Target, an MmcQ/YjbR family DNA-binding protein from Pseudomonadota: MNEKALRQLTAAWPGVEAGTKWEDDLVFTVAGKMFCVTCLRGPQQGSISFKVEDERFLEFTGRPGFIPAPYLARAHWVQIASAKPLPATELRELIRRSYELVRAKLPKKTQRELAD

Starting design, a 68-residue minibinder: GIMELFLKVDKKILDLLKAGEEEKAVEYVKKFENNKPLMKGLRMSAGAPDADTPEKLVKEYKEELENQ

Computed backbone of the complex, before any changes:
């Protein structure tokens, strides 16, 4: 899944913004909090990082192709290299789940403002 | 390397905040405000890519700690 596909996937989700950060990363936020990051260039180009449930973190990092995300392991983020070993439907669901997990930790006032 | 420094600084910020020492956490982060790779890692760790001052960064750390 590339930059275009990630933008298309997330475009309709309430409160989502995307922007290039730190020169090389495309960062997706909901109300200013990150939920997905993809590397646009360099040795990790095409990698996708996202949050998983706290209780499932070790389950995910035990799967082939998943590692703890650099700088984000304490927050239970995982990283996959180019998404070739993962079905596209599963990847879309995991990214959606990350958005939901991050959104659920926002202040309740902010969560209500994001609702339709 | 930078990852070892990040882990040390990340932990220190949290320890200071757990002790109620928010102002000391800001002063500690200010020591590193010109270390761009470290500040990137700290903003990532806080989930807040736009927290571009030590004060904003520590505020985001505090909010995450309170929401655990």
């Amino acid at each position: 899944m590339n930059e275009k596909a990630l933008r298309q996937l997330t475009a309709a989700w309430p409160g989502v913004e995307a922007g290039t950060k730190w020169e090389d990363d495309l960062v997706f936020t909901v109300a200013g909090k990150m939920f997905c990051v993809t590397c646009l260039r360099g040795p990790q180009q095409g990698s996708i990082s996202f949050k998983v449930e706290d209780e499932r973190f070790l389950e995910f990092t035990g799967r082939p192709g998943f590692i703890p995300a650099p700088y984000l392991a304490r927050a239970h983020w995982v990283q996959i290299a180019s998404a070739k070993p993962l079905p596209a439907t599963e990847l879309r669901e995991l990214i959606r789940r990350s958005y939901e997990l991050v959104r659920a930790k926002l202040p309740k006032k902010t969560q209500r403002e994001l609702a339709d | 390397g930078i990852m070892e420094l990040f882990l040390k600084v990340d932990k220190k910020i949290l320890d200071l905040l757990k002790a109620g020492e928010e102002e000391k956490a800001v002063e500690y982060v200010k020591k590193f405000e010109n270390n761009k790779p470290l500040m990137k890692g700290l903003r990532m760790s806080a989930g807040a890519p736009d927290a571009d001052t030590p004060e904003k960064l520590v505020k985001e750390y505090k909010e995450e700690l309170e929401n655990q």

The site on the target combines loop residues W22, G32, P70, Y71 and L72, strand residues K21, D25, K33, M34 and V37, and the helical R74. It offers aromatic and aliphatic surface alongside charged groups, most of them positive. All structures and effects on binding here are computed, not measured.

At the start, binder helix 1 lies against target Y71 and R74, while M44 in binder helix 3 rests on target W22, Y71 and L72. The binder loop that follows runs past target K21, W22 and M34, and helix 4 presents glutamates to target K33. This design is the current lead until another outranks it.

Design 1 makes the change G47D in the loop after binder helix 3, where the glycine forms a backbone-to-backbone hydrogen bond with target M34. Predicted binding is much stronger, and this becomes the current lead. D47 also hydrogen bonds to the M34 backbone and adds packing against target K33. Binder A46 gives up its backbone hydrogen bond to K33, and binder P49 loses contact with target T29. The added packing probably outweighs these losses, and a negative charge may suit the neighbouring lysine, although no salt bridge appears.

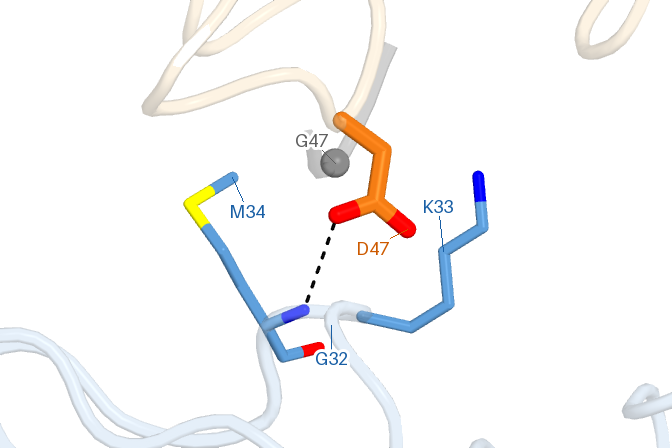
G47D with target G32, K33 and M34, showing the old residue in gray, the new side chain in orange and the target residues in blue. Each close-up shows one of several predicted models, with close polar atoms joined by dashes; only those that persist from model to model count as bonds in the text.

Design 2 tries P37E in binder helix 3, at a proline with no lasting contact with the target. It ranks better, so the current lead now carries P37E/G47D. The glutamate lies against target Y71 and forms a hydrogen bond with it. The likely benefit is reach: a longer side chain can cover part of the tyrosine while offering it a polar partner.

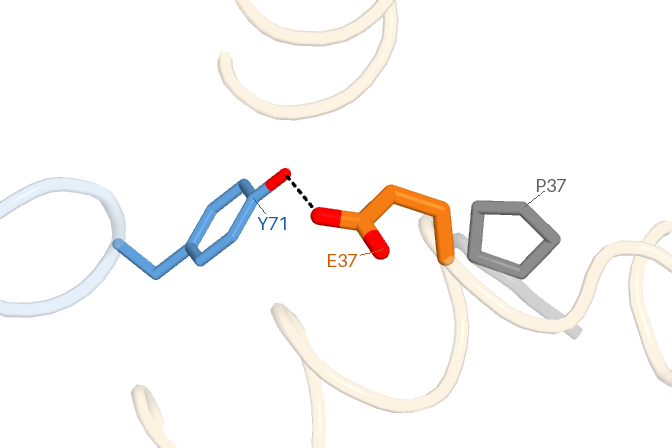
P37E beside target Y71.

Design 3 applies D47G, removing the binder side chain that rests on target K33 at the position bonded to the target M34 backbone. The change is expected to hurt badly, and D47 stays. Glycine keeps a backbone bond to M34, binder A46 bonds to K33 again, and binder M44 and P49 pick up target M34 and V27, respectively. Binder E37 stops packing against target Y71. The reversal agrees with design 1 and suggests that the aspartate is worth more than the contacts that replace it.

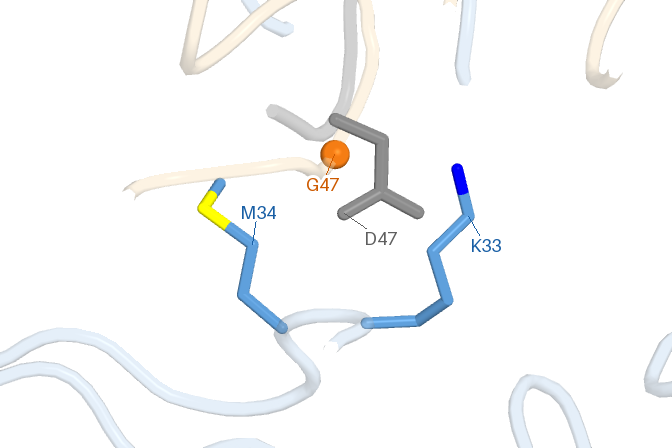
D47G with target K33 and M34.

Design 4 introduces Y61F in binder helix 4, where the tyrosine only grazes target R74. Predicted binding is about the same, and the current lead is kept. Phenylalanine makes equally marginal contact with R74, so the hydroxyl seems to contribute little.

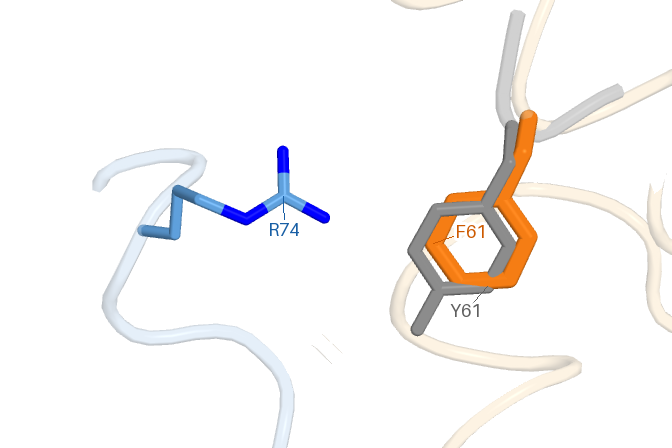
Y61F near target R74.

Design 5 carries G41I in binder helix 3, at a glycine in faint contact with target Y71. It ranks far worse and is dropped. The isoleucine packs against Y71, but binder E37 loses both its hydrogen bond and its packing there, and binder M44 also parts from the tyrosine. A new contact between binder D47 and target M34 does not compensate. The branched side chain probably occupies space that Y71 needs in order to settle among its other partners.

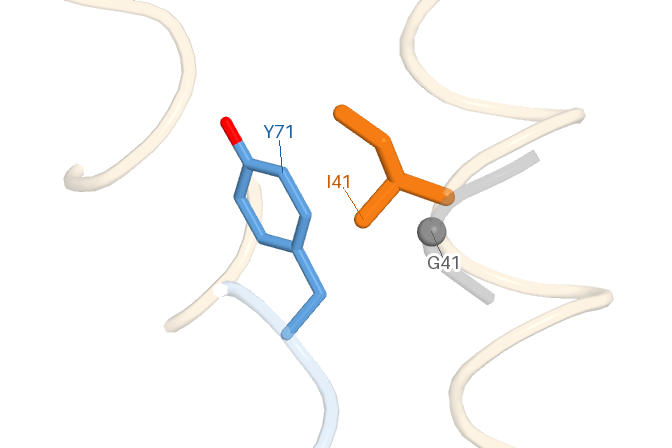
G41I beside target Y71.

Design 6 makes the change F6L in binder helix 1, where the phenylalanine sits against target Y71. This is expected to reduce affinity greatly, and F6 is retained. The resulting complex is too uncertain for the leucine's contacts to be read. Losing the contact between aromatic rings is a plausible cause, though poorer packing within the binder could also contribute.

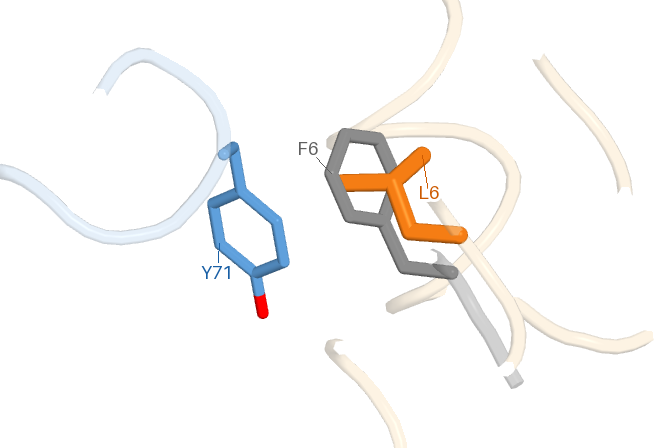
F6L with target Y71.

Design 7 tries E22Y in binder helix 2, at a glutamate that makes no consistent target contact. The ranking is essentially unchanged, and the change is not kept. The tyrosine does not engage the target either, presumably because this position lies too far from the interface.

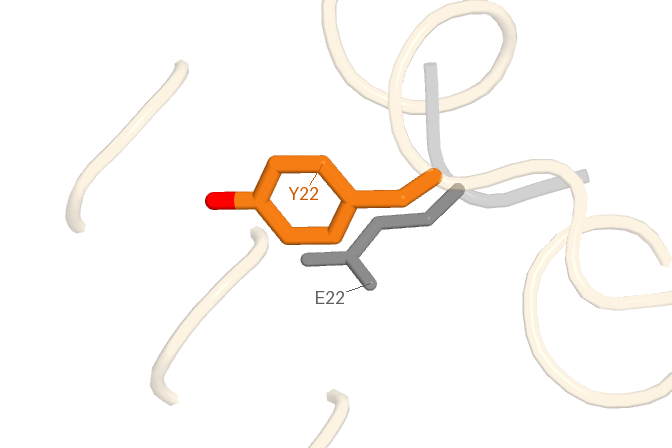
E22Y on the binder, with no target residue near enough to draw.

Design 8 puts D47L in the binder loop, replacing the aspartate that meets target K33 and the target M34 backbone. Predicted binding is much weaker, so the current lead stands. Leucine keeps a backbone hydrogen bond to M34 and packs against target M34 and W77 instead of K33. Binder A46 regains its bond to K33 and binder P49 reaches target V27 and T29, while packing is lost between binder M3 and target P70 and between binder E37 and target Y71. Taken with glycine, this suggests that a short acidic group beside K33 matters more than added hydrophobic contact.

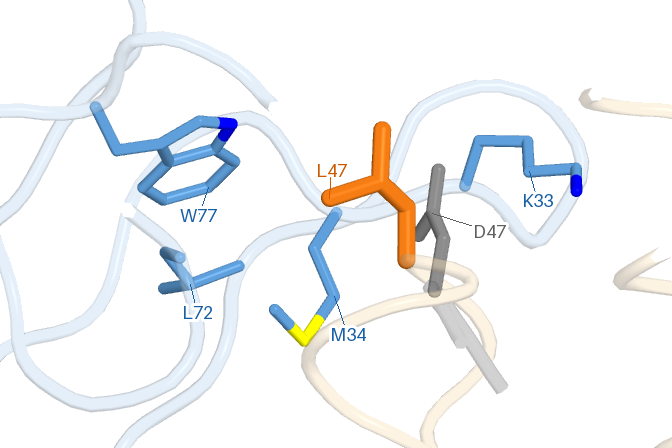
D47L among target K33, M34, L72 and W77.

Design 9 introduces S45D in binder helix 3, where the serine hydrogen bonds to target R74. It ranks far below the current lead and is set aside. No reliable binding arrangement emerges, so contacts cannot explain the result. Aspartate can pair with arginine in principle, but here it may be too large, too costly to strip of water, or too near binder D10, which already pairs with R74.

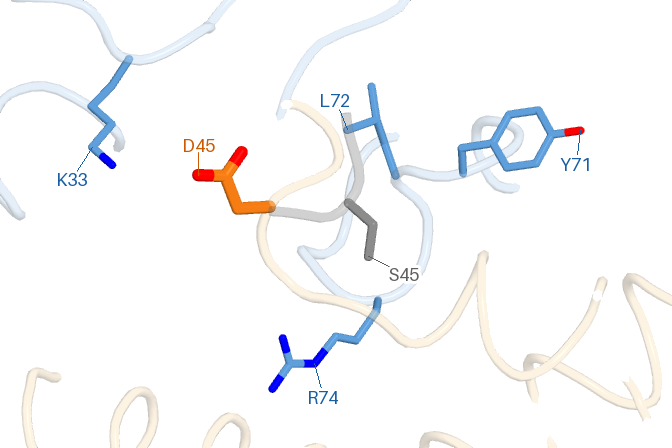
S45D with target K33, Y71, L72 and R74.

Design 10 applies K40V in binder helix 3. The lysine lies along target W22 and forms a salt bridge with target D25. The change is expected to hurt, and K40 stays. Valine still touches W22 but cannot pair with D25, and binder E37 loses its hold on target Y71. Lysine probably suits this spot because it supplies both a hydrocarbon stem for the tryptophan and a positive tip for the aspartate.

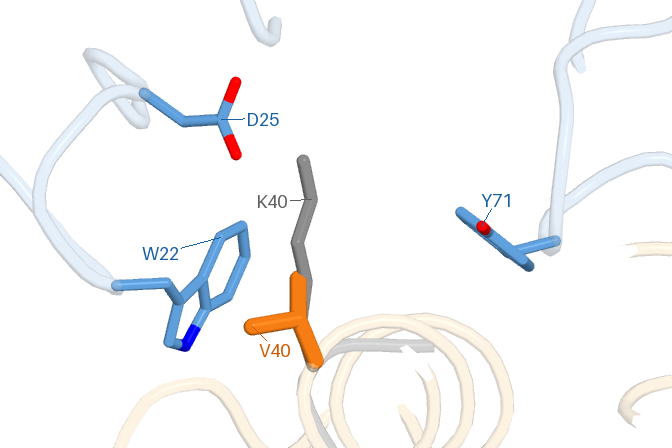
K40V with target W22, D25 and Y71.

Design 11 makes the change P49Q in the binder loop, where proline nestles against target K21, W22 and M34. Predicted binding weakens sharply, and the proline is kept. Glutamine touches the same residues and adds a hydrogen bond to the target G32 backbone. Binder D47 gains packing with M34, while binder E37 loses packing with target Y71. These contacts hardly account for so large a drop; one possibility is that the proline ring holds the loop in a shape ready for binding.

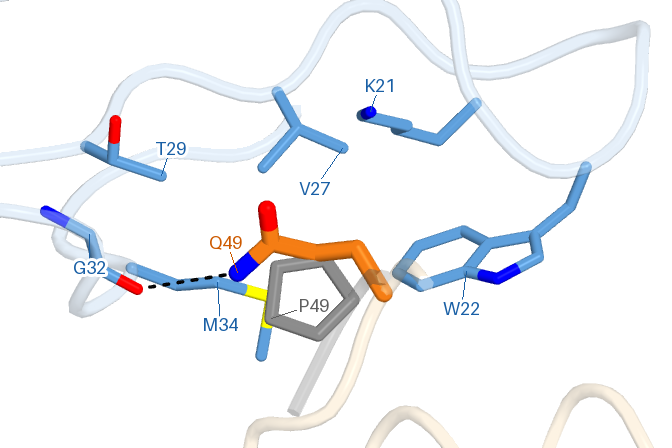
P49Q among target K21, W22, V27, T29, G32 and M34.

Design 12 tries G41A, adding a methyl group at the binder helix 3 glycine that just brushes target Y71. It ranks worse and is not carried forward. Alanine packs against Y71, and binder E37 again loses its hydrogen bond and packing with that residue. The penalty is smaller than for isoleucine, which fits the idea that the tyrosine needs room here and is increasingly disturbed by bulk.

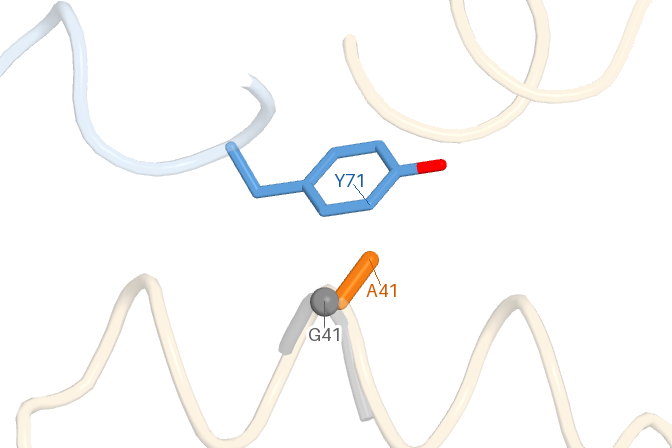
G41A beside target Y71.

Design 13 carries I2L near the start of binder helix 1, where isoleucine has only a glancing contact with target Y71. The change is expected to reduce affinity, leaving the current lead in place. Leucine is just as peripheral, yet the contacts between binder E37 and Y71 disappear. Nothing at position 2 itself explains this, though a small shift in helix packing might.

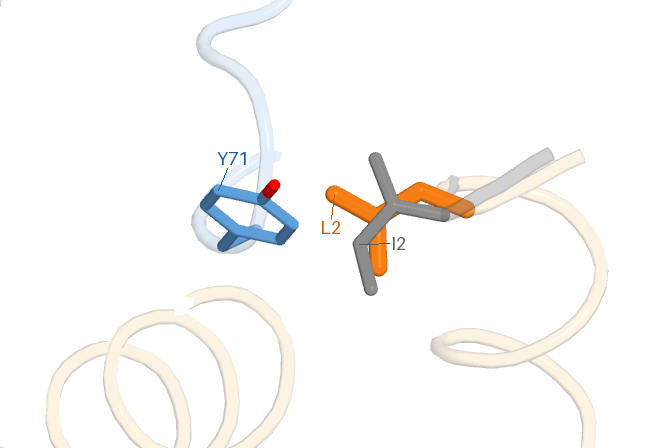
I2L near target Y71.

Design 14 introduces L14E in binder helix 1, at a leucine that leans on target R74. Predicted binding stays about level, and the current lead keeps L14. Glutamate replaces the packing with a salt bridge to R74. The two ways of meeting the arginine appear roughly equivalent, perhaps because the charge attraction is offset by the cost of shedding water.

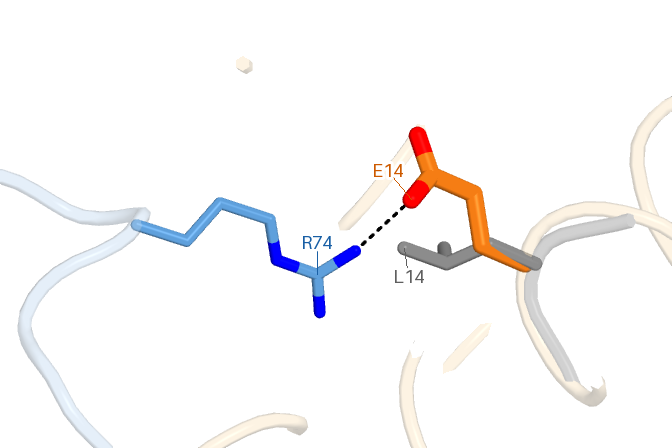
L14E beside target R74.

Design 15 applies Q68Y at the binder's C-terminus, where glutamine skims target R74. It ranks worse, and Q68 remains. The tyrosine makes only a fleeting contact with target K105, and binder E37 loses its packing with target Y71. The ring seems to find no useful surface, but the contacts leave the cause of the decline unclear.

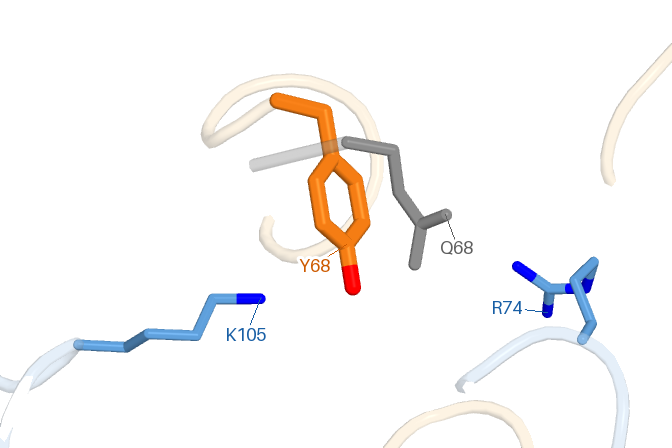
Q68Y with target R74 and K105.

Design 16 makes the change F6S, exchanging the binder helix 1 ring that rests on target Y71 for a small polar group. Predicted binding is far weaker, and the change is discarded. Serine still touches Y71, but its surroundings rearrange. Binder E37 lets go of Y71, and binder S45 trades its original hydrogen bond to target R74 for one made through its own backbone, while also bonding to the Y71 backbone. Binder E64 gains a salt bridge to R74. Since both leucine and serine fare poorly, the large aromatic ring probably helps organize this part of the interface.

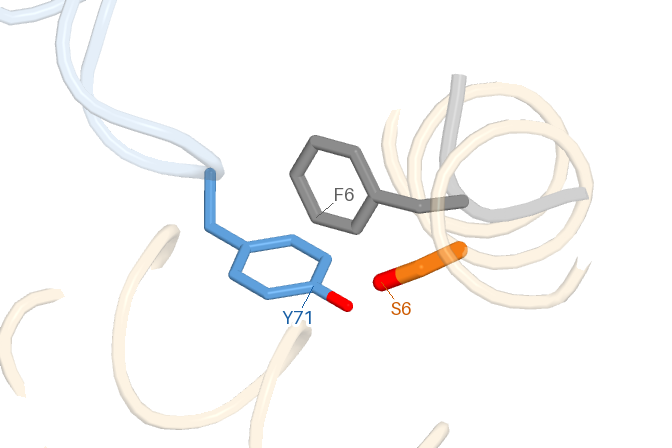
F6S with target Y71.

Design 17 tries R43Q in binder helix 3, where arginine lies against target W22. The change is expected to enhance affinity, and this design becomes the current lead. Glutamine forms a hydrogen bond with W22 in place of the packing. Its shorter amide may be well placed for the tryptophan, and removing a positive charge near a largely basic site could also help.

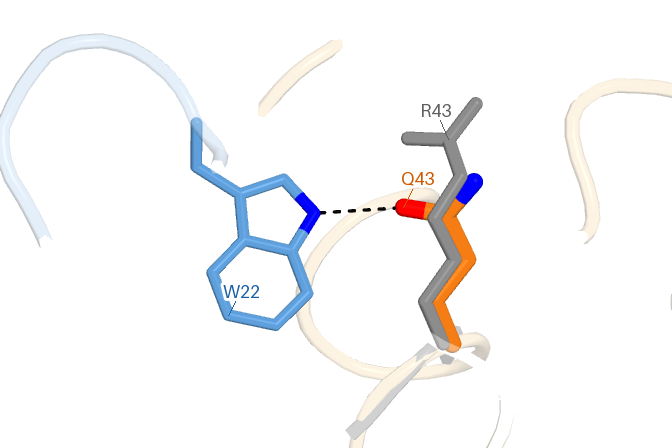
R43Q beside target W22.

The best design overall is design 17, carrying P37E/R43Q/G47D. It ranks far better than the start, and its interface is predicted with confidence.

Final sequence: GIMELFLKVDKKILDLLKAGEEEKAVEYVKKFENNKELMKGLQMSADAPDADTPEKLVKEYKEELENQ

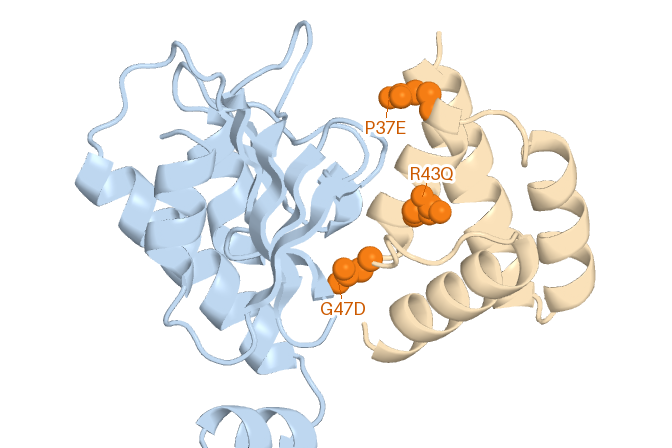
The whole final complex, with the target in pale blue, the binder in pale orange and the side chains of P37E/R43Q/G47D as orange spheres.

The predictions favor a binder that surrounds target Y71 without crowding it. On the binder, that means an aromatic ring at position 6, a glutamate at 37 that can pack and hydrogen bond, and glycine at 41 to leave room. Binder M3 and M44 add hydrophobic contact, though neither is varied here. For target W22 and D25, the favored partners are a long, positive lysine at binder position 40 and a neutral, hydrogen-bonding glutamine at 43.

In the binder loop, the predictions favor aspartate at 47, beside target K33 and the M34 backbone, and proline at 49, against target K21, W22 and M34. Target R74 is best met by a small serine at binder position 45, while either leucine or glutamate serves at 14. Binder D10, D50 and E64 form salt bridges with target R74, K21 and K33, respectively, but their separate contributions are untested.

The changes to avoid, on these predictions, are added bulk at binder position 41, loss of the ring at 6 or 49, glycine or leucine at 47, valine at 40 and aspartate at 45. Even peripheral changes such as I2L and Q68Y can carry a cost, and a new contact is no assurance of stronger predicted binding when it unsettles those already in place.